# Mutational analysis of a nanobody against a DUF1659 protein

The target was a protein from Bacillales containing DUF1659, a domain of unknown function; the sequence used may represent a single domain. The site consisted mainly of strand residues, together with neighbouring loops and one helix position.

Target sequence: MADQIPVSSTLRIDFETGLTEKGDIAFKRRSFTNIKTEATAEQLFSTAVAISSVQNYPMSEVTRVDTYSLIG

Starting nanobody (VHH, 123 residues): QVQLQESGGGLVQAGGSLRLTCALSERDLSIKIVGWFRQPPGKEREFVASLTGINDYPHYTDSVKGRFTISRDNAENTLYLQMNSLKTEDTAVYYCAAGIRGKSIRAEYFDYWGQGTQVTVSS

Predicted starting complex, target first:
């Protein structure tokens, strides 16, 4: 009978920045902490698209990271 | 587990065009890169083109830039390689591949492979 309580959310956006001579794909990660825990996937993805539209590197991945407290 | 099947290979005259198709047996959201490799006669398998990330950002080997176009149709679960202005040097077995890591265009970073389709370009 344990419950979880939302504590924090982070929006993480990975941008592809290039290709190395070895063939490795280079990424730059931008993290936006202090995201409202009730934000929906649609709101977060739309926000990521908007950020992507005003910078030069293509958006590669959008992730939310949520932290919960467990209480029993 | 996703399975890949190439089609569309064949014999074509230099200067001609072919469109390769790769059918993926299922939608696998963990796949982060899809691409095409080729193995010319007597040579090692080499990278041709890939799509990376949610925006399908393309990479091409230099020898095919401007002639080949990689694309995909997520609704049909299908990857394409449009090959224009074909040269005899493009003769190879072409392989479709997919990877769950998406960190490199090197072959060892691709986890799923098709059986290959032969493309032969005659002069």
């Amino acid at each position: 009978m344990a419950d979880q309580i939302p504590v924090s959310s982070t929006l993480r956006i990975d941008f592809e920045t290039g290709l190395t001579e070895k063939g490795d794909i280079a990424f730059k990660r931008r993290s936006f902490t202090n995201i409202k825990t009730e934000a929906t996937a649609e709101q977060l993805f739309s926000t990521a698209v908007a950020i992507s539209s005003v910078q030069n590197y293509p958006m590669s991945e959008v992730t939310r990271v949520d932290t919960y407290s467990l209480i029993g | 587990q996703v399975q890949l099947q190439e089609s569309g290979g064949g014999l074509v005259q230099a200067g001609g065009s072919l469109r390769l198709t790769c059918a993926l047996s299922e939608r696998d959201l963990s796949i982060k890169i899809v691409g095409w490799f080729r193995q010319p006669p007597g040579k090692e398998r080499e990278f041709v083109a890939s799509l990376t990330g949610i925006n399908d950002y393309p990479h091409y080997t230099d020898s095919v830039k401007g002639r080949f176009t990689i694309s995909r149709d997520n609704a049909e679960n299908t990857l394409y390689l449009q090959m224009n202005s074909l040269k005899t040097e493009d003769t190879a077995v072409y392989y479709c591949a997919a990877g769950i890591r998406g960190k490199s265009i090197r072959a060892e970073y691709f986890d799923y492979w098709g059986q290959g389709t032969q493309v032969t370009v005659s002069s």

Residues were numbered sequentially along each chain, not by an antibody scheme. All structures and binding changes came from computational prediction, and none was measured in the laboratory.

In the starting model, the nanobody's CDR2 loop lay against target Glu16, Leu19, Ile25, Phe45 and Pro58 to Ser60. CDR3 hydrogen-bonded along the target backbone from Lys22 to Ile25, and Lys32 of CDR1 formed a salt bridge with target Glu61. Each variant carried mutations in the nanobody and was compared with the working design, the best obtained up to that point.

## 1. Thr52Arg

Thr52Arg, in CDR2, was predicted to weaken binding. The threonine had packed against target Ile25, whereas the variant could not be placed with confidence. A long, charged arginine may have been hard to accommodate beside that hydrophobic side chain, and the starting design was retained.

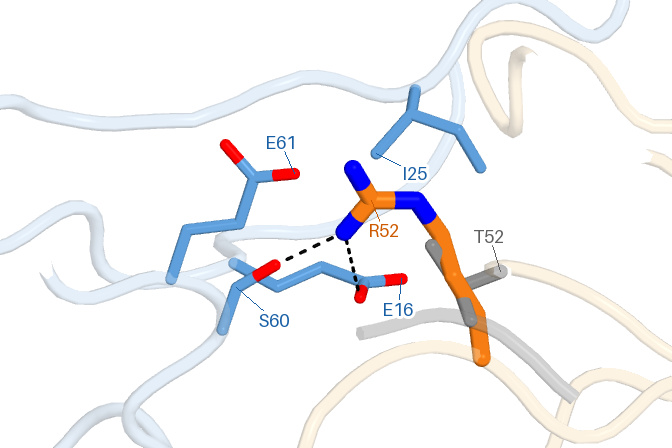
Thr52Arg near target Glu16, Ile25, Ser60 and Glu61, with the old side chain in gray, the new one in orange and target residues in blue. Throughout, dashed lines are the polar contacts of just the one model drawn; the text goes by what most predictions agree on, which may be fewer bonds.

## 2. Thr52Phe, Asn55Phe and Arg106Gly

The calculation disfavored Thr52Phe and Asn55Phe in CDR2 combined with Arg106Gly in CDR3. Phenylalanine could not reproduce the side-chain hydrogen bond from Asn55 to the backbone of target Met59. Glycine gave up the Arg106 salt bridge with target Asp24 and its hydrogen bond to the target Lys22 backbone. No reliable pose emerged to apportion these effects.

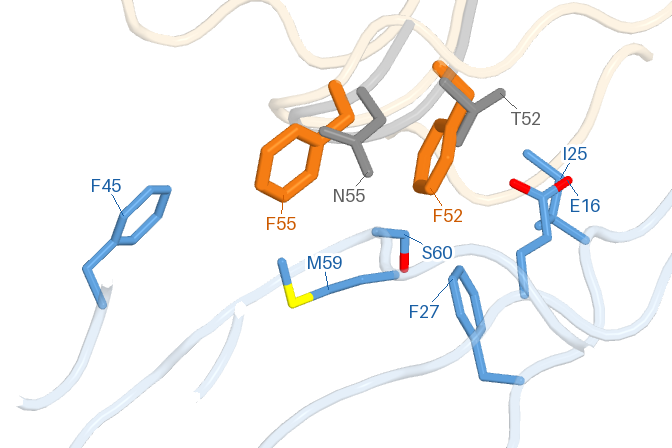
Thr52Phe and Asn55Phe near target Glu16, Ile25, Phe45 and Met59.

## 3. Ser104Asn

Ser104Asn, in CDR3, was expected to hurt binding severely. The serine had hydrogen-bonded to the backbone of target Gly23, and the variant's placement was uncertain. Since asparagine is also polar, the result suggested that this position depended on the short reach and small size of serine.

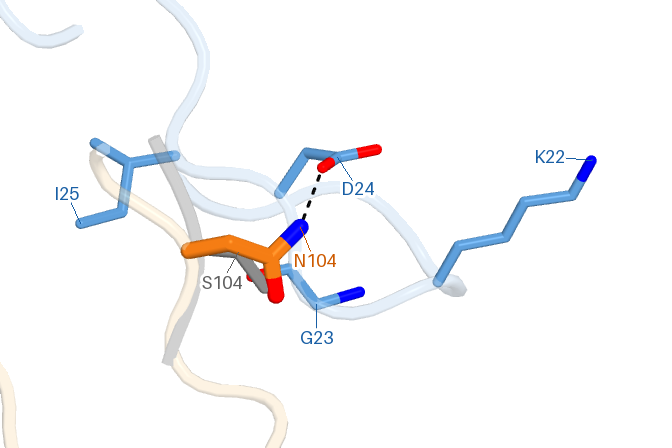
Ser104Asn beside target Lys22 to Ile25.

## 4. Lys103Phe and Arg106Lys

Predicted affinity was far lower with Lys103Phe and Arg106Lys, both in CDR3. Lys103 had bonded to target Ile25 through its backbone, which phenylalanine could in principle also do. Lysine at 106 kept the charge but lacked arginine's multidentate guanidinium group. Without a dependable structure, neither mutation could be singled out.

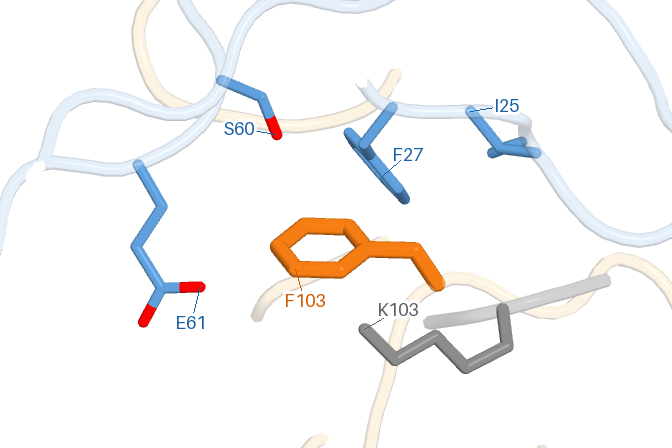
Lys103Phe near target Ile25, Phe27, Ser60 and Glu61.

## 5. Val34Ile, Ile54Ser and Ile105Pro

Val34Ile (CDR1), Ile54Ser (CDR2) and Ile105Pro (CDR3) were together predicted to destabilize the complex greatly, and its geometry was left unresolved. Val34 had made no persistent contact. Ile54, however, had packed against target Phe45, Met59 and Ser60, and Ile105 against target Leu19 and Gly23, with a backbone hydrogen bond to the latter. Serine removed hydrophobic surface and proline a backbone NH, so either could have been responsible.

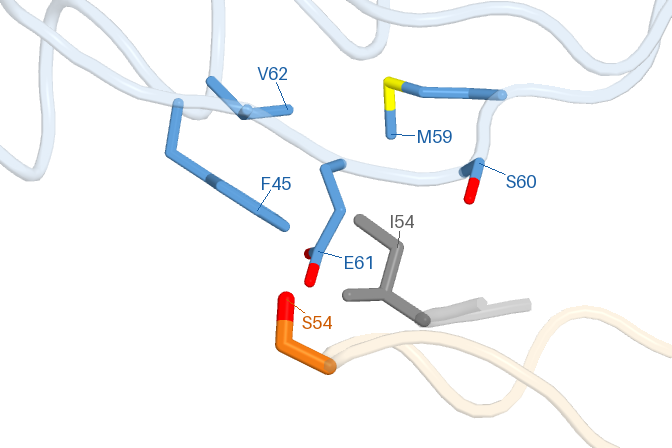
Ile54Ser near target Phe45 and Met59 to Val62.

## 6. Tyr57Trp and Arg106Tyr

Tyr57Trp in CDR2 with Arg106Tyr in CDR3 was strongly disfavored by the calculation. Tyr57 had rested on target Glu16 and Pro58. Although the variant yielded no trustworthy pose, a neutral tyrosine at 106 could not have maintained the salt bridge with target Asp24, which was one plausible cost.

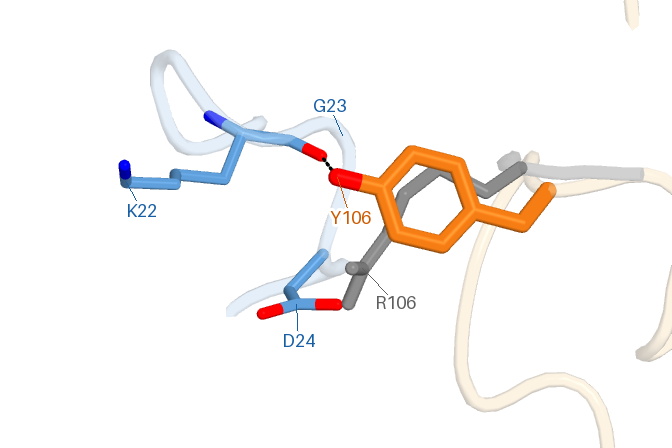
Arg106Tyr beside target Lys22, Gly23 and Asp24.

## 7. Thr52Tyr, Gly102Asp and Ser104Leu

Thr52Tyr, with Gly102Asp and Ser104Leu in CDR3, was predicted to weaken binding greatly. Gly102 had only grazed target Ile25 and Phe27. All three mutations enlarged small interface residues, and leucine also removed the hydroxyl at 104. Crowding was a reasonable inference, though no convincing arrangement was available to confirm it.

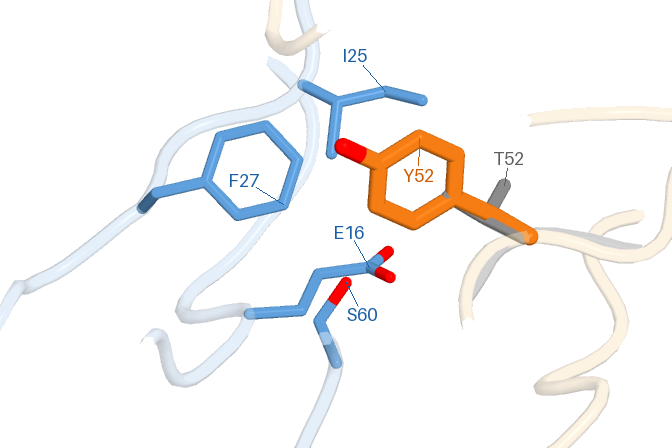
Thr52Tyr, with the variant laid onto the earlier design's pose, near target Glu16, Ile25, Phe27 and Ser60.

## 8. Ile33Glu

Ile33Glu, in CDR1, was predicted to strengthen binding, and the variant became the working design. The isoleucine had merely brushed target Ile25, and the glutamate made no lasting contact, so its own contacts did not explain the gain. The effect may have passed through CDR2. There, Asn55 gained packing and a backbone hydrogen bond with target Met59, Ile54 exchanged packing on Met59 for target Glu61, and Tyr57 lost contact with target Glu16.

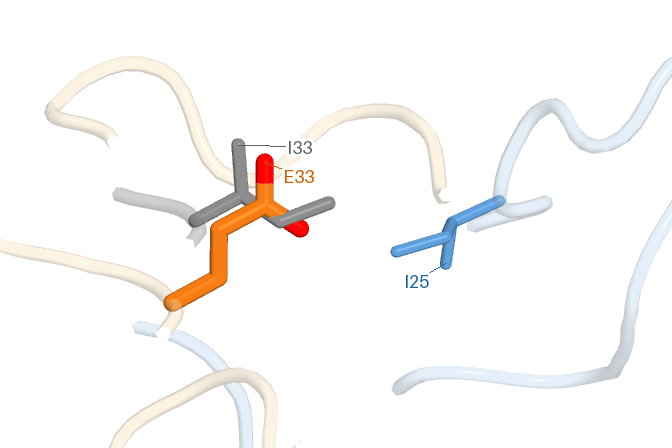
Ile33Glu near target Ile25.

## 9. Asn55Pro

With Asn55Pro, predicted affinity was lower. Asparagine had packed on target Met59 and hydrogen-bonded to it through both side chain and backbone; proline, which has no backbone NH, kept none of these contacts. Ile54 picked up packing and a backbone bond with Met59, but lost its bond to target Ser60 and its packing on target Glu61. Proline thus appeared to disturb the loop's backbone pairing.

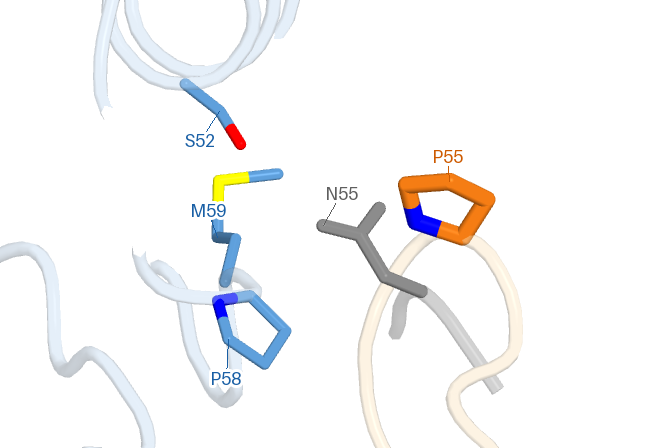
Asn55Pro near target Ser52, Pro58 and Met59.

## 10. Ile54Phe and Ser104His

Ile54Phe with Ser104His was expected to hurt binding considerably. In the working design, Ile54 packed against target Phe45 and Ser60 to Val62, while Ser104 hydrogen-bonded to target Gly23 and Asp24. Either ring may have been too bulky for its position, but the modelled complex was too uncertain to tell.

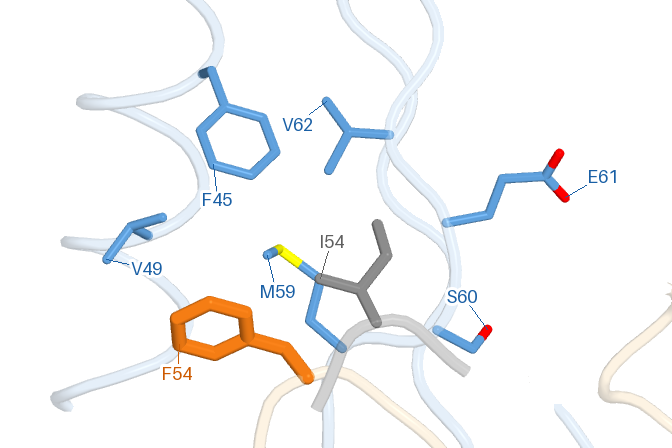
Ile54Phe near target Phe45, Val49 and Met59 to Val62.

## 11. Thr52Asp, Gly53Pro and Ile54Leu

Three adjacent CDR2 mutations, Thr52Asp, Gly53Pro and Ile54Leu, were predicted to destabilize the complex severely. In the working design Thr52 hydrogen-bonded to target Glu16, which an aspartate would tend to repel. Proline would restrict the backbone at Gly53, which had lightly touched target Glu16, Met59 and Ser60. Leucine was the most conservative change, but no well-defined pose was obtained and the contributions remained inseparable.

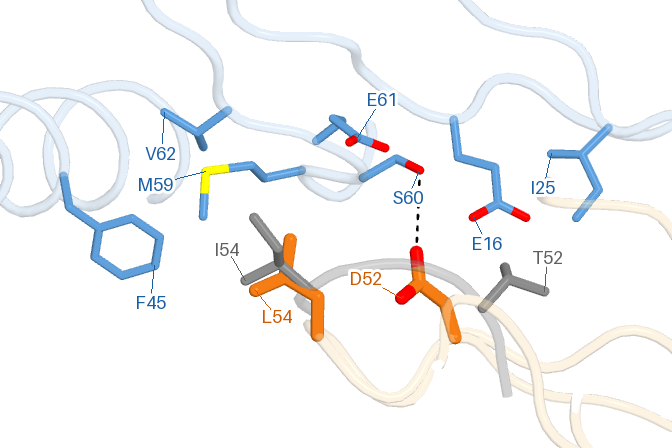
Ile54Leu and Thr52Asp near target Glu16, Ile25, Phe45 and Met59 to Val62.

## 12. Asn55Phe and Ile105Val

The calculation disfavored Asn55Phe with Ile105Val. Valine preserved the contacts with target Leu19 and Gly23. Phenylalanine still packed on target Met59 but lost both hydrogen bonds to it, and Ile54 no longer packed on target Ser60 or Glu61. The losses clustered in CDR2, suggesting that the ring displaced the loop, although a cost from valine was not excluded.

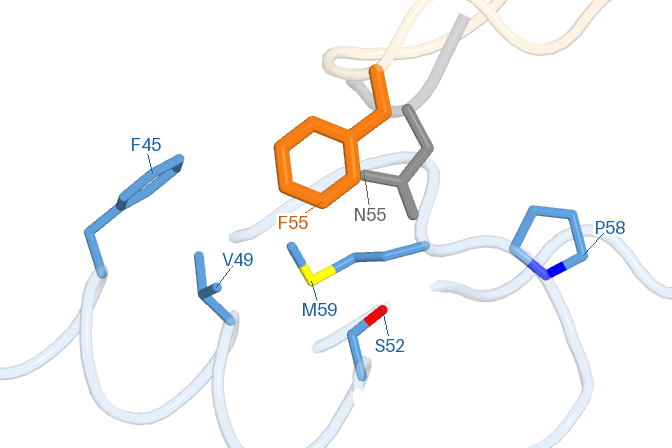
Asn55Phe near target Phe45, Val49, Ser52, Pro58 and Met59.

## 13. Tyr57Trp, Gly102Pro and Ile105Leu

Tyr57Trp, Gly102Pro and Ile105Leu together were predicted to weaken binding. Tryptophan packed on target Pro58 as tyrosine had, and proline reached target Glu61. Leucine kept its contact with target Leu19 and its backbone bond to target Gly23, while its packing moved from Gly23 to target Ile25. Ile54 and Ser104 gained contacts with target Met59 and Asp24, respectively. However, the salt bridge from Lys32 to target Glu61 disappeared, a loss that may have outweighed these additions.

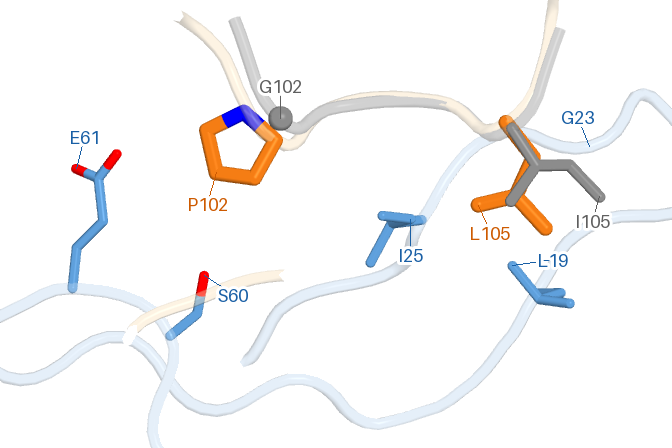
Ile105Leu and Gly102Pro near target Leu19, Gly23, Ile25, Ser60 and Glu61.

## 14. Ile54Leu and Lys103Thr

Predicted affinity was higher with Ile54Leu and Lys103Thr, and both entered the working design. Leucine retained the contacts of isoleucine and added packing and a backbone hydrogen bond with target Met59. Threonine kept the backbone bond to target Ile25 and also packed on target Phe27. Moving the branch point at 54 and placing a compact, β-branched residue at 103 may each have improved the fit, but neither was tested alone. The result also suggested that leucine had not been the main liability in variant 11.

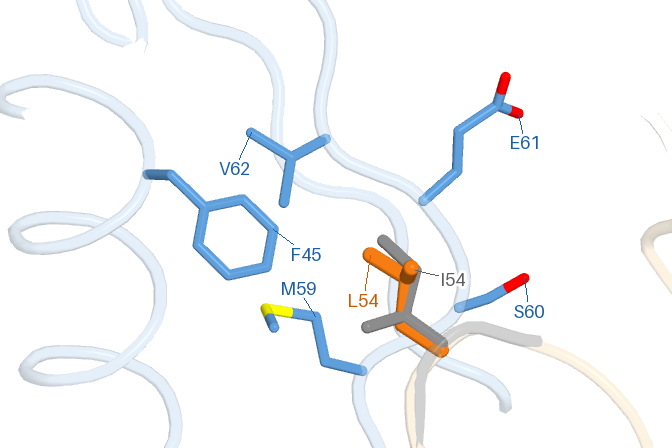
Ile54Leu near target Phe45 and Met59 to Val62.

## 15. Tyr57His and Ile100Arg

Tyr57His, with Ile100Arg in CDR3, left predicted binding essentially unchanged, and the pair was not adopted. Histidine kept the packing on target Pro58 and added contact with target Glu16. Neither residue at 100 engaged the target consistently. The smaller ring at 57 therefore seemed tolerated, without evident benefit.

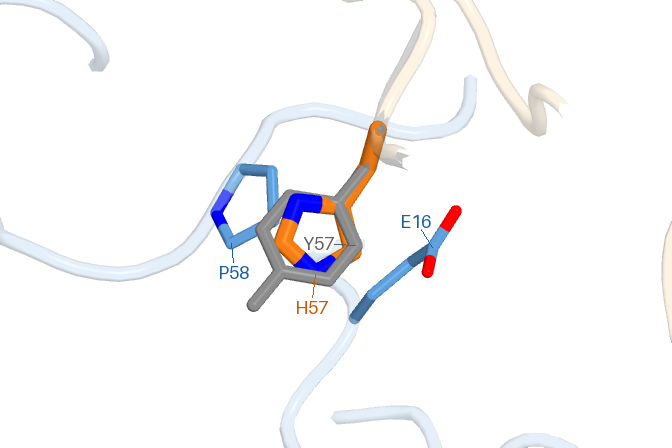
Tyr57His beside target Glu16 and Pro58.

## 16. Asn55Ala, Tyr57His and Ile100Arg

Asn55Ala, Tyr57His and Ile100Arg were predicted to stabilize the complex and were all carried forward. Positions 57 and 100 behaved as in variant 15, so the comparison attributed the gain to alanine in this background. It gave up the side-chain hydrogen bond and packing with target Met59, but kept the backbone bond and packed on target Pro58. Taken with the proline and phenylalanine variants, this suggested that small size and an intact backbone bond mattered more than the asparagine amide.

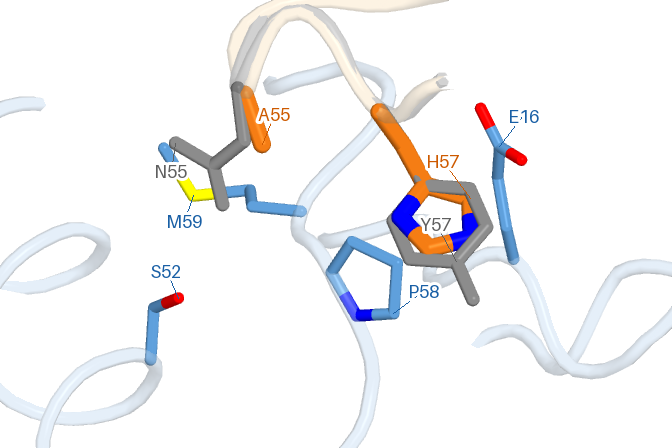
Asn55Ala and Tyr57His near target Glu16, Ser52, Pro58 and Met59.

## The final design and the requirements of the site

Variant 16 was the best design overall, carrying Ile33Glu, Ile54Leu, Asn55Ala, Tyr57His, Ile100Arg and Lys103Thr. Its predicted binding was far stronger than that of the starting nanobody, although the interface was modelled with only moderate confidence.

Final sequence: QVQLQESGGGLVQAGGSLRLTCALSERDLSIKEVGWFRQPPGKEREFVASLTGLADHPHYTDSVKGRFTISRDNAENTLYLQMNSLKTEDTAVYYCAAGRRGTSIRAEYFDYWGQGTQVTVSS

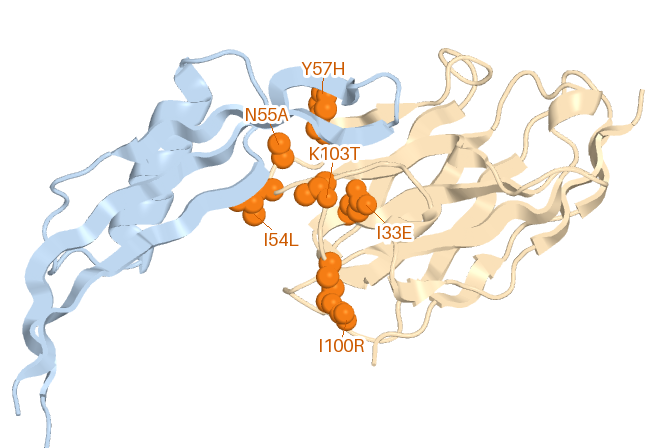
The final complex, with the target in pale blue, the nanobody in pale orange and side chains that differ from the start as orange spheres.

The predictions favored a binder that paired its backbone with two target segments, Met59–Ser60 through CDR2 and Gly23–Ile25 through CDR3. In CDR2, they favored a small hydroxyl residue at 52 between target Glu16 and Ile25, an aliphatic residue at 54 against target Phe45, and a small side chain at 55 beside target Pro58. Either tyrosine or histidine served at 57. In CDR3, the preferred design had threonine at 103 against target Phe27, serine at 104 and isoleucine at 105 against target Leu19. Nanobody Lys32, His59 and Arg106 complemented target Glu61, Glu16 and Asp24, respectively, while glutamate at 33 was favored without a steady contact.

The calculations argued against larger residues at 52 or 104, proline at 55 and loss of either salt bridge. Phenylalanine at 54, 55 or 103 and replacements of Gly53, Gly102, Ile105 or Arg106 appeared only in disfavored combinations, so the case against each was less certain.